Client: My target is a 4'-phosphopantetheinyl transferase domain-containing protein from Bacteroidota: MPISQIQKFEDGSILGLWRISETIDDLIPLAILTHDELEQLYKFKSATRQLHWLAWRALIHRIAPSSPFSLIYDNNGKPFPNDYSFQLSVSHSGNWASCLINPTHPVGLDIEAIQERVLKVKERFLSSEELEYFLSLGNDPLIFTILWSTKEAVFKYIGRKGVDIRQQIKIEPFSPLVSHTFYVNIRDNLNHNRLMLNWENIDDKYLIVYTL

The starting nanobody, numbered sequentially along its chain, is: QVQLQESGGGLVQAGGSLRLSCAASGNTSSIAFVGWYRQAPGKERELVASILDDGSTNYADSVKGRFTISRDNAKNTVYLQMNSLKPEDTAVYYCAARRGVYYFGRLIPRPNKIYWGQGTQVTVSS

In silico complex, binder last:
């Protein structure tokens, strides 16, 4: 089924999920490609990459404002509509494509497979304080996949290269077993922000984390 | 708080060139996006070219290779060089600007903060 979920929020954000079951030929007309985008499609070497790229474009055109736009990337690799008429974040994994849009402020989202390999790299993305707290809840792939996705979602929200995700993105203590809403503190030399996020299971194998 | 003044429109034969100017005045210190839009009779306004504060540019497919957007920061002016003009380029051309907000050292255009100029007519005769 193409669109699996559309959720609208009070701040005007819209979250979309697409379970990819279509062929490439099915997706091309839905993605509303420019000439340059069509050329880029044929440069990808794998059908999986083509499917992901097409699916999230189709999803954005379905949920975004009705005004015509094309999609572009800035110098940090972050996507935008060409007229900057809304903010967006996209993510894909497995047979899932996702996007989050907002009419006024930046957003971030990340979808990930729940895998034990995240446990082998948790020291690379978590501070000592984060490790101490979250390990006390258990060395659980679900918990650490949520934390990894959180670092990715917030990194995309910031949209700037050179962010130290271990030290500048600090996840406040919470228990994923009882709470789906949680907070992150972002600090750099001149800025401090406290940001609210949600996480959700998509199915038994995937989760999504997104900014509110 | 930002005023935009277009100039440089007029009548030109097909294959000809024009250069449009968009001079910004008022509180210009945080303009993050400048776009040239056009509107032909009976059609919706469309973005044809844009430039960000970091100098990156974008173009509609219909004008790529023929139009060039550029900026002169000393004059607070954005230009649209239009070459190889076609009758279908006939439209009123509008300059628009979006102010931005700094997010972590980046100037991000605000989706709901856009200023428009009054427009300048471009007519391409066959």
């Amino acid at each position: 089924m193409p669109i699996s979920q559309i959720q609208k929020f009070e701040d005007g954000s819209i979250l979309g999920l697409w379970r990819i079951s279509e062929t490439i030929d099915d997706l091309i007309p839905l993605a509303i490609l420019t000439h340059d985008e069509l050329e880029q499609l044929y440069k990808f070497k794998s059908a999986t990459r083509q499917l992901h790229w097409l699916a999230w474009r189709a999803l954005i055109h379905r949920i975004a404002p009705s005004s015509p736009f094309s999609l572009i990337y800035d110098n940090n690799g972050k996507p935008f509509p060409n007229d900057y008429s809304f903010q967006l974040s996209v993510s894909h994994s497995g047979n899932w494509a996702s996007c989050l849009i907002n009419p006024t402020h930046p957003v971030g989202l990340d979808i990930e497979a729940i895998q034990e390999r995240v446990l082998k790299v948790k020291e690379r993305f978590l501070s000592s304080e984060e490790l101490e707290y979250f390990l006390s809840l258990g060395n659980d792939p679900l918990i650490f996949t949520i934390l990894w996705s959180t670092k990715e979602a917030v990194f995309k929200y910031i949209g700037r290269k050179g962010v130290d995700i271990r030290q500048q993105i600090k996840i406040e203590p919470f228990s994923p077993l009882v709470s789906h809403t949680f907070y992150v503190n972002i600090r750099d030399n001149l800025n401090h922000n406290r940001l609210m996020l949600n996480w959700e299971n998509i199915d038994d194998k995937y989760l999504i984390v997104y900014t509110l | 708080q930002v005023q935009l003044q277009e100039s440089g429109g007029g009548l030109v034969q097909a294959g000809g060139s024009l250069r449009l100017s968009c001079a910004a005045s008022g509180n210009t210190s945080s303009i993050a996006f400048v776009g040239w839009y056009r509107q032909a009779p009976g059609k919706e306004r469309e973005l044809v070219a844009s430039i960000l504060d970091d100098g990156s540019t974008n173009y509609a497919d219909s004008v790529k290779g023929r139009f060039t957007i550029s900026r002169d920061n000393a004059k607070n002016t954005v230009y649209l060089q239009m070459n190889s003009l076609k009758p279908e380029d006939t439209a009123v051309y509008y300059c628009a600007a979006r102010r931005g907000v700094y997010y972590f050292g980046r100037l991000i255009p605000r989706p709901n903060k856009i200023y428009w100029g009054q427009g300048t007519q471009v007519t391409v005769s066959s």

How does it sit?

Consultant: Its CDR3 lies along the target, with Phe104 against target Tyr157, Ile158, Ile186 and Asn193, and Pro111 against target Ser85, Phe86, Pro103 and Thr104. Side chains from all three CDRs gather around target Tyr84, while framework Lys64 forms a salt bridge with target Asp36. Each mutation's effect is inferred from a model's assessment of the interface, so structures and outcomes are computed, not measured.

Client: What happens with isoleucine in place of Asp54 and glutamine in place of Arg98?

Consultant: Predicted affinity falls sharply, and the mutant has no reliable placement. In the parent, CDR2's Asp54 hydrogen-bonds to target Asn75, while CDR3's Arg98 bonds to the backbone of target Asp83 and rests on Tyr84. Isoleucine's side chain cannot hydrogen-bond and glutamine has less reach, so either could be responsible.

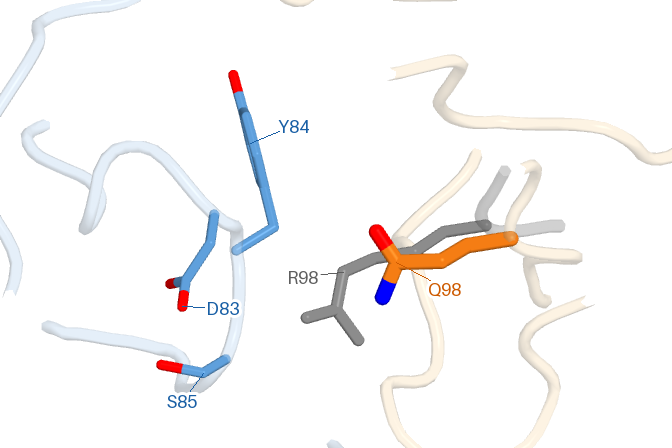
Glutamine in place of Arg98 near target Asp83, Tyr84 and Ser85, with the old side chain gray, the new one orange and target residues blue. Only one of the repeated predictions is pictured each time, with dashes for its possible hydrogen bonds; the text follows the consensus of the predictions, so the two can differ.

Client: And leucine in place of Phe104?

Consultant: Predicted affinity is far lower, with no dependable docking. Leucine keeps this CDR3 position hydrophobic, so the patch around target Tyr157, Ile158 and Ile186 probably needs the size and flat face of phenylalanine too.

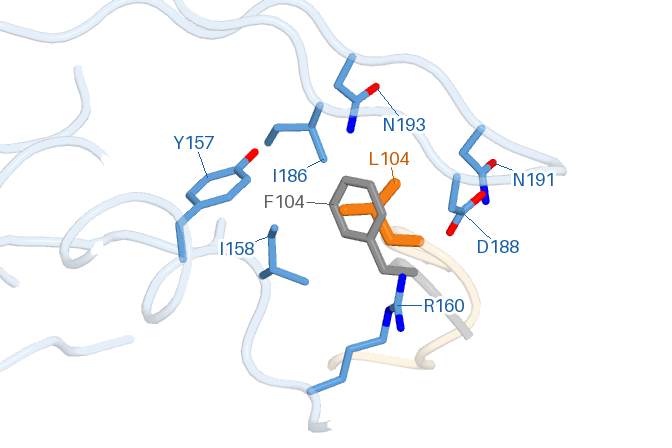
Leucine in place of Phe104, beside target Tyr157, Ile158 and Ile186.

Client: How about methionine in place of Phe33, serine in place of Leu52, glutamine in place of Asp54 and leucine in place of Tyr103?

Consultant: Together they are expected to reduce affinity greatly, and the binding mode becomes uncertain. The parent covers target Tyr84 with CDR1's Phe33 and CDR2's Leu52, and target Pro106 with CDR3's Tyr103. Lost packing is plausible, but Asp54's hydrogen-bonding group changes as well.

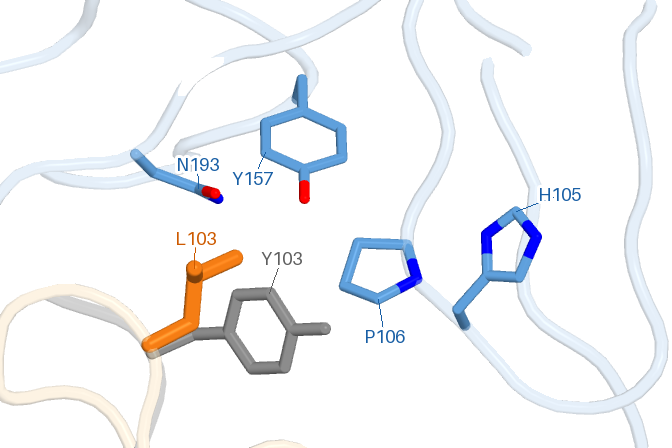
Leucine in place of Tyr103, near target His105, Pro106 and Tyr157.

Client: What of asparagine in place of Leu52, glutamate in place of Asp54, isoleucine in place of Phe104 and phenylalanine in place of Arg106?

Consultant: Predicted affinity drops steeply, and no convincing complex emerges. Phe104's ring is gone again, Leu52 turns polar, and phenylalanine cannot make Arg106's salt bridge with target Asp74. Their shares cannot be separated.

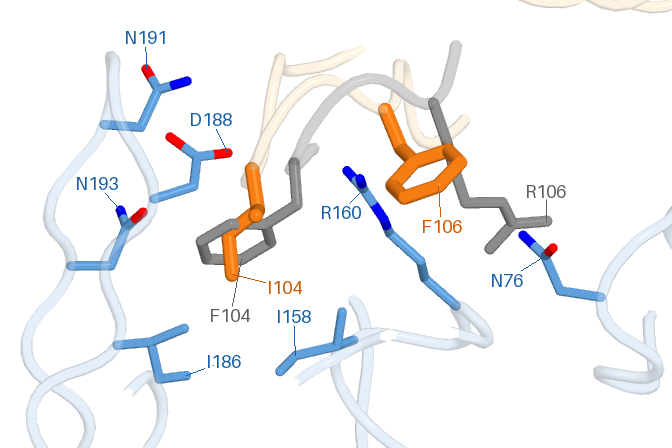
Isoleucine in place of Phe104 and phenylalanine in place of Arg106, near target Asn76, Ile158 and Arg160.

Client: What does arginine in place of Ser56 do?

Consultant: Predicted affinity is lower. This CDR2 serine only grazes target Asn75, and arginine merely brushes target Asp74 and Tyr84. It may be adding bulk and charge without finding a firm partner.

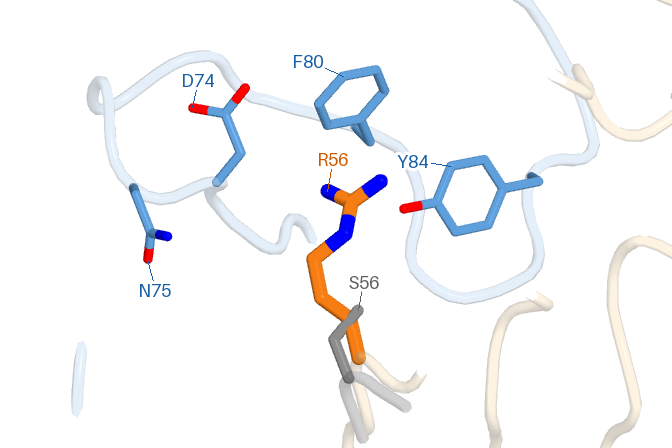
Arginine in place of Ser56, near target Asp74, Asn75 and Tyr84.

Client: And tryptophan in place of Leu52?

Consultant: That is expected to reduce affinity severely, leaving the docking unresolved. Leucine fits against target Tyr84, and the much larger double ring may simply lack room.

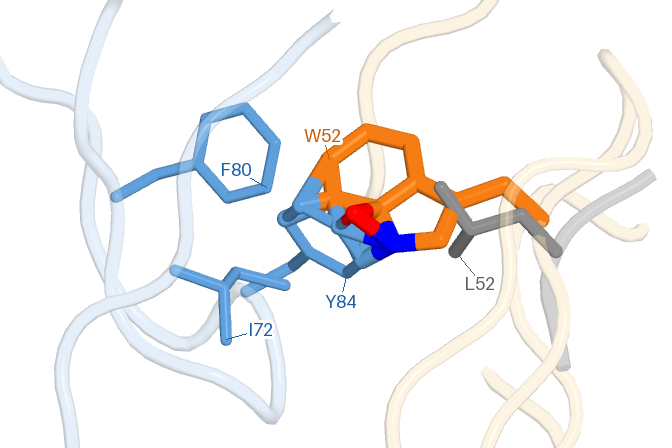
Tryptophan in place of Leu52, beside target Ile72, Phe80 and Tyr84.

Client: What about histidine in place of Phe104?

Consultant: Predicted affinity falls a long way, again without a trustworthy placement. Histidine is flat, but smaller and more polar. Taken with the leucine mutant, this suggests the patch at target Ile158 and Ile186 wants a ring that is both large and hydrophobic.

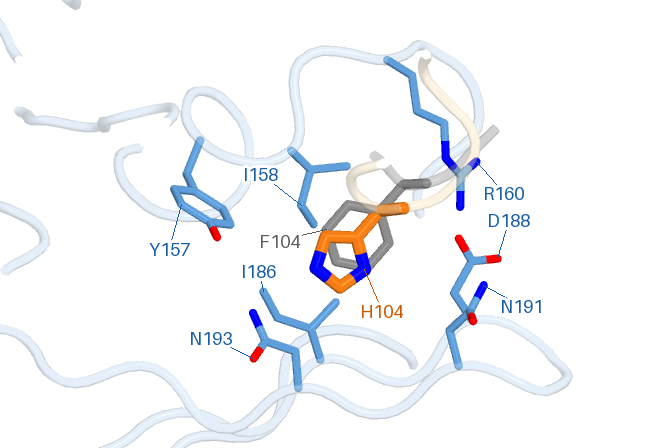
Histidine in place of Phe104, beside target Tyr157, Ile158 and Ile186.

Client: How does a mutant with phenylalanine in place of Ser29 and leucine in place of Arg99 fare?

Consultant: Its predicted affinity is lower. Neither position, in CDR1 and CDR3 respectively, touches the target consistently before or after, so the contacts offer no explanation.

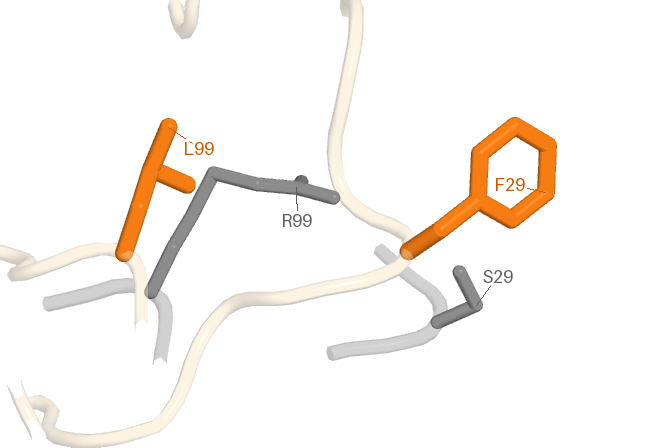
Phenylalanine in place of Ser29 and leucine in place of Arg99, with no target residue close enough to draw.

Client: And tryptophan in place of Tyr103 with glutamine in place of Arg106?

Consultant: Predicted affinity rises, and this mutant becomes the parent. Tryptophan keeps tyrosine's contact with target Pro106, extends to Tyr157, and hydrogen-bonds to the backbone of Tyr157 and Ile158. Glutamine gives up the salt bridge with target Asp74 but bonds to Asn76, retaining the Gly159 backbone bond and the Arg160 contact. A broader ring, or less positive charge beside target Arg160, could each help, but neither mutation is seen alone.

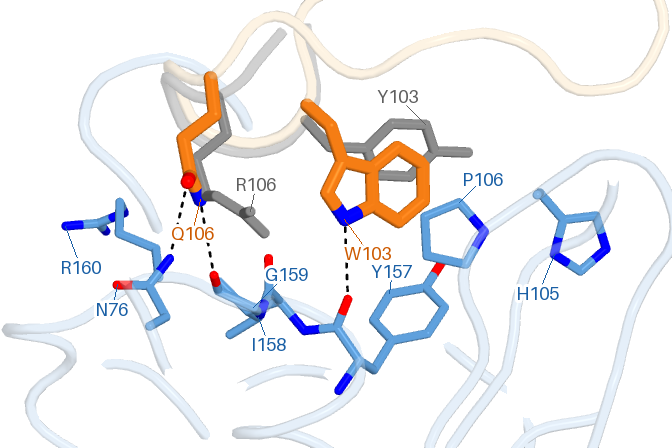
Tryptophan in place of Tyr103 and glutamine in place of Arg106, near target Asn76, Pro106, Tyr157 and Arg160.

Client: What about threonine in place of Ile108?

Consultant: It is expected to reduce affinity. Isoleucine leans on target Pro106, whereas threonine hydrogen-bonds to target Arg160. Other CDR3 contacts shift: Trp103 leaves target Pro106 and loses its Tyr157 backbone bond, gaining contacts with Ile158 and Arg160, while Phe104 loses its backbone bond to target Arg160. The new bonds apparently do not repay uncovering the proline.

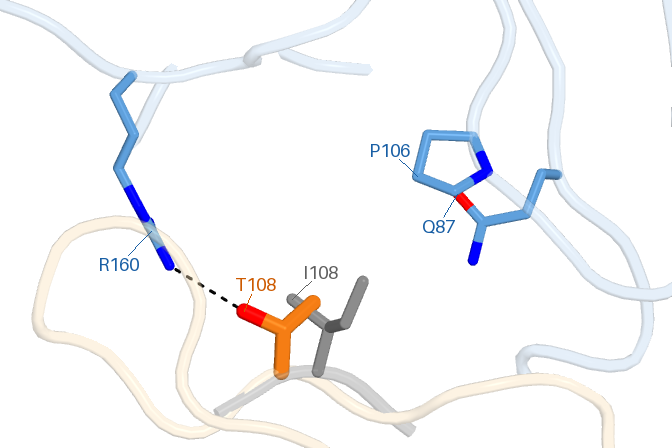
Threonine in place of Ile108, near target Gln87, Pro106 and Arg160.

Client: How about arginine in place of Asn58, leucine in place of Gln106, glutamate in place of Arg110 and isoleucine in place of Pro111?

Consultant: Predicted affinity is much lower. In CDR2, Arg58 stays on target Ile72 and adds a backbone bond to Tyr73, while CDR3's Ile111 adds target Gln87. However, Leu106 loses the bonds to target Asn76 and Gly159, Glu110 loses a faint touch on target Tyr84, and Arg98 slips off target Ser85. The missing bonds, or the loss of proline's rigidity, may outweigh the gains.

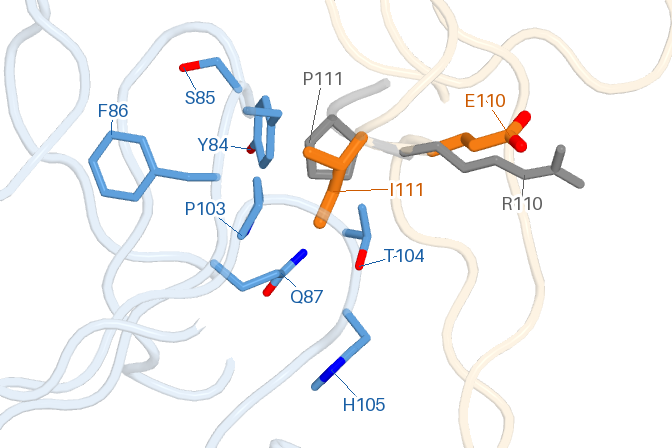
Isoleucine in place of Pro111 and glutamate in place of Arg110, near target Tyr84, Phe86 and Gln87.

Client: What does arginine in place of Ser56 do in the current parent?

Consultant: Here predicted affinity is higher, and the mutation is carried forward. Serine has no consistent contact, but arginine settles against target Asp74 and Asn75. Earlier, the binder's Arg106 already held that aspartate, so Gln106 may have freed it for another partner. The same mutation can go either way depending on its background.

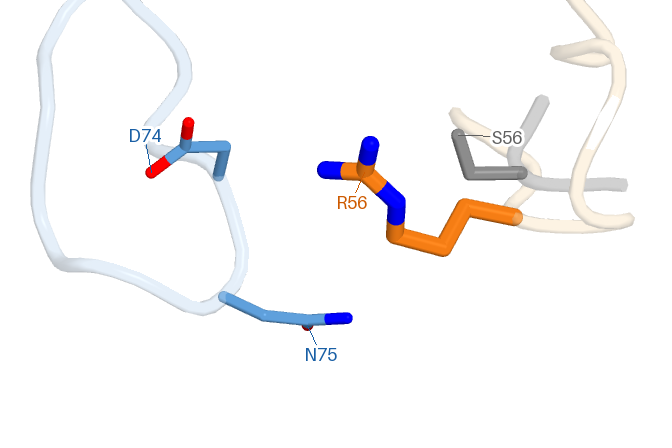
Arginine in place of Ser56, beside target Asp74 and Asn75.

Client: And alanine in place of Arg98, asparagine in place of Phe104, valine in place of Gln106 and tyrosine in place of Arg110?

Consultant: Predicted affinity plunges, and the model cannot place the mutant reliably. These CDR3 mutations remove Phe104's ring and the side chains bonding to target Asp83, Asn76 and Gly159. Any of those losses could matter.

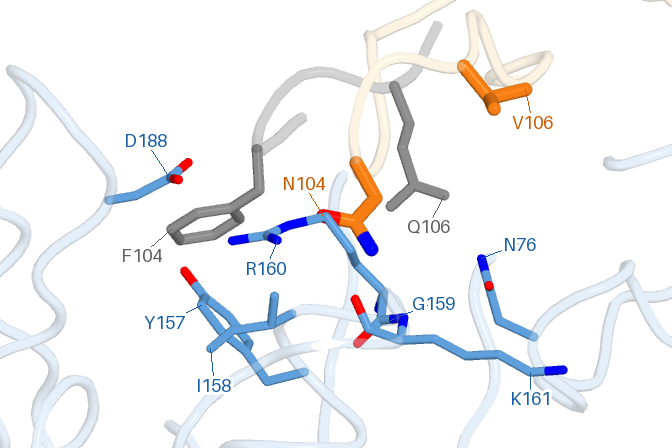
Asparagine in place of Phe104 and valine in place of Gln106, laid onto the parent's pose near target Asn76, Ile158 and Arg160.

Client: What about serine in place of Arg56, isoleucine in place of Phe104, alanine in place of Ile108 and tyrosine in place of Asn112?

Consultant: The combination is expected to reduce affinity heavily, with no clear binding mode. It undoes the Arg56 gain, trims the side chains facing target Ile158 and Pro106, and adds bulk near target Thr104. No single cause is isolated.

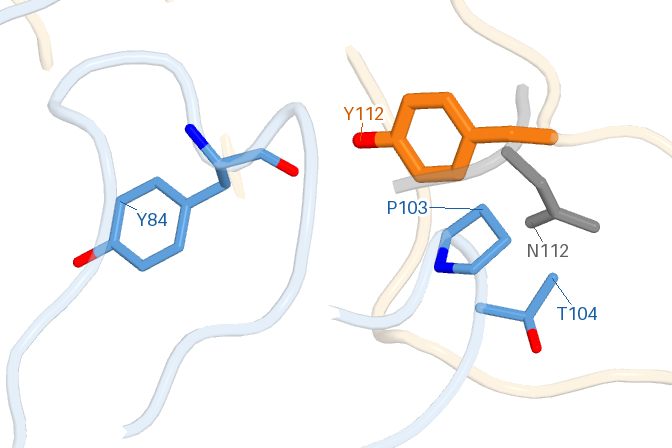
Tyrosine in place of Asn112, laid onto the parent's pose near target Tyr84, Pro103 and Thr104.

Client: How about alanine in place of Leu52, glycine in place of Arg56, asparagine in place of Ile108 and tyrosine in place of Pro111?

Consultant: Predicted affinity is far lower, and the placement is uncertain even though Phe104 remains. The parent's packing on target Tyr84, Asp74, Pro106 and Phe86 is probably disturbed all at once, which suggests that ring cannot hold the interface alone.

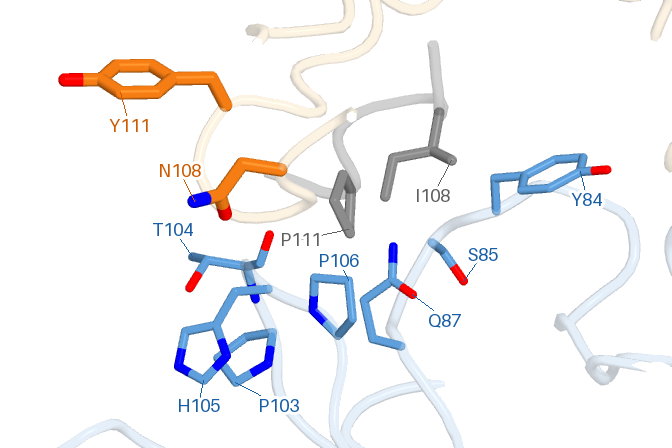
Tyrosine in place of Pro111 and asparagine in place of Ile108, laid onto the parent's pose near target Ser85, Thr104 and Pro106.

Client: And alanine in place of Asn112?

Consultant: Predicted affinity is essentially unchanged, so the parent stays. This CDR3 asparagine rests on target Thr104, while alanine just skims target Pro103. The asparagine's contact seems dispensable.

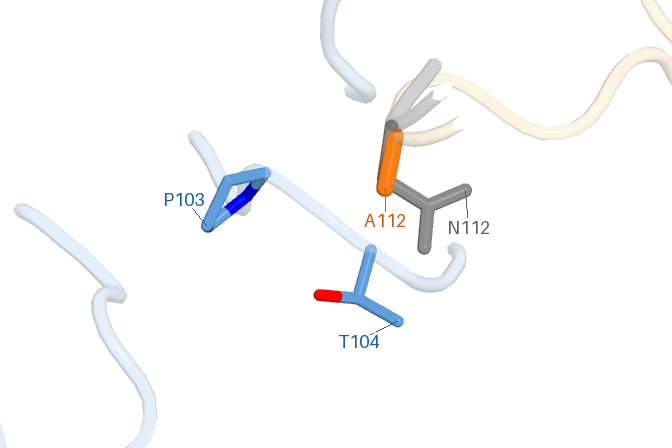
Alanine in place of Asn112, near target Pro103 and Thr104.

Client: What of tyrosine in place of Arg56, histidine in place of Asn58, arginine in place of Trp103 and glycine in place of Phe104?

Consultant: Predicted affinity falls drastically, leaving no credible docking. Both CDR3 rings against target Tyr157 disappear, a likely cause, although the CDR2 residues facing target Ile72 and Asp74 also change.

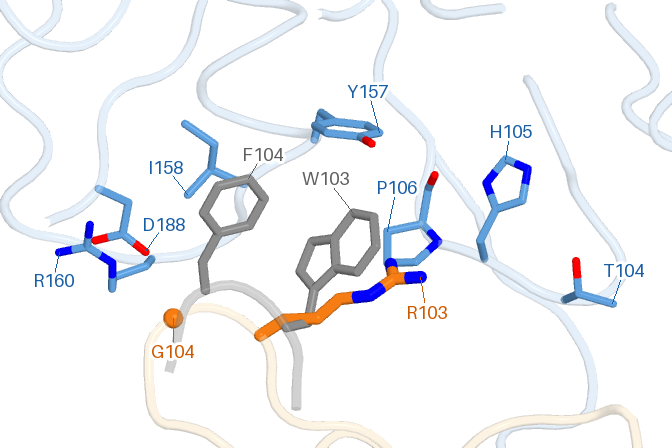
Glycine in place of Phe104 and arginine in place of Trp103, laid onto the parent's pose near target Pro106, Tyr157 and Ile158.

Client: And serine in place of Asp53, leucine in place of Arg99, asparagine in place of Arg110 and alanine in place of Asn112?

Consultant: These are expected to enhance affinity, and all are kept. Positions 53, in CDR2, and 99 make no lasting contact before or after. Asn110 grazes target Thr104 where arginine grazed Tyr84, and Ala112 only skims target Pro103 and Thr104. Meanwhile Gln106 trades its bonds to target Asn76 and Gly159 for one to the Ile158 backbone. The loop may settle differently, but these contacts do not clearly explain the gain.

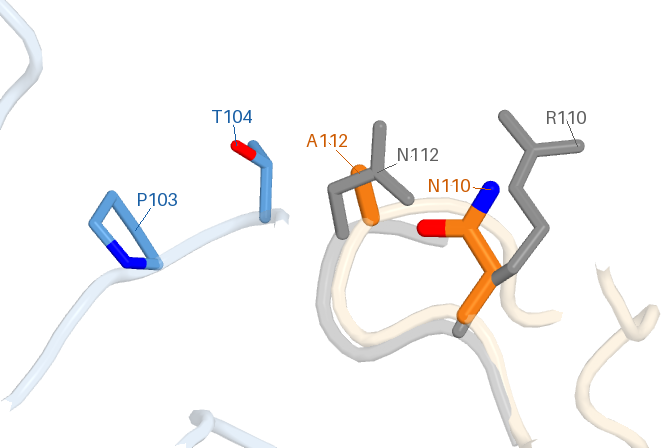
Alanine in place of Asn112 and asparagine in place of Arg110, near target Pro103 and Thr104.

Client: Which design is best overall?

Consultant: That last mutant, with a confidently modelled interface and much higher predicted affinity than the start. It carries Ser53, Arg56, Leu99, Trp103, Gln106, Asn110 and Ala112: QVQLQESGGGLVQAGGSLRLSCAASGNTSSIAFVGWYRQAPGKERELVASILSDGRTNYADSVKGRFTISRDNAKNTVYLQMNSLKPEDTAVYYCAARLGVYWFGQLIPNPAKIYWGQGTQVTVSS

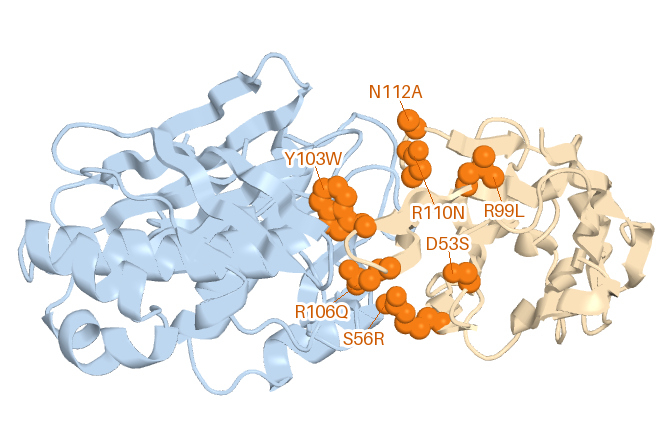
The final complex, with the target pale blue, the binder pale orange and side chains differing from the start as orange spheres.

Client: So what does this target want from a binder?

Consultant: The predictions favor phenylalanine at binder position 104, against target Tyr157, Ile158 and Ile186, and a hydrophobic Ile108 on target Pro106. They favor Trp103 paired with a neutral, hydrogen-bonding Gln106, and in that background Arg56 reaching target Asp74. Around target Tyr84 they support a medium-sized hydrophobic Leu52, with Phe33, Arg98 and nearby Pro111 retained, although those three change only alongside other mutations. Position 112 can be small. They argue against a smaller or polar side chain at 104, tryptophan at 52, threonine at 108, and arginines at both 56 and 106.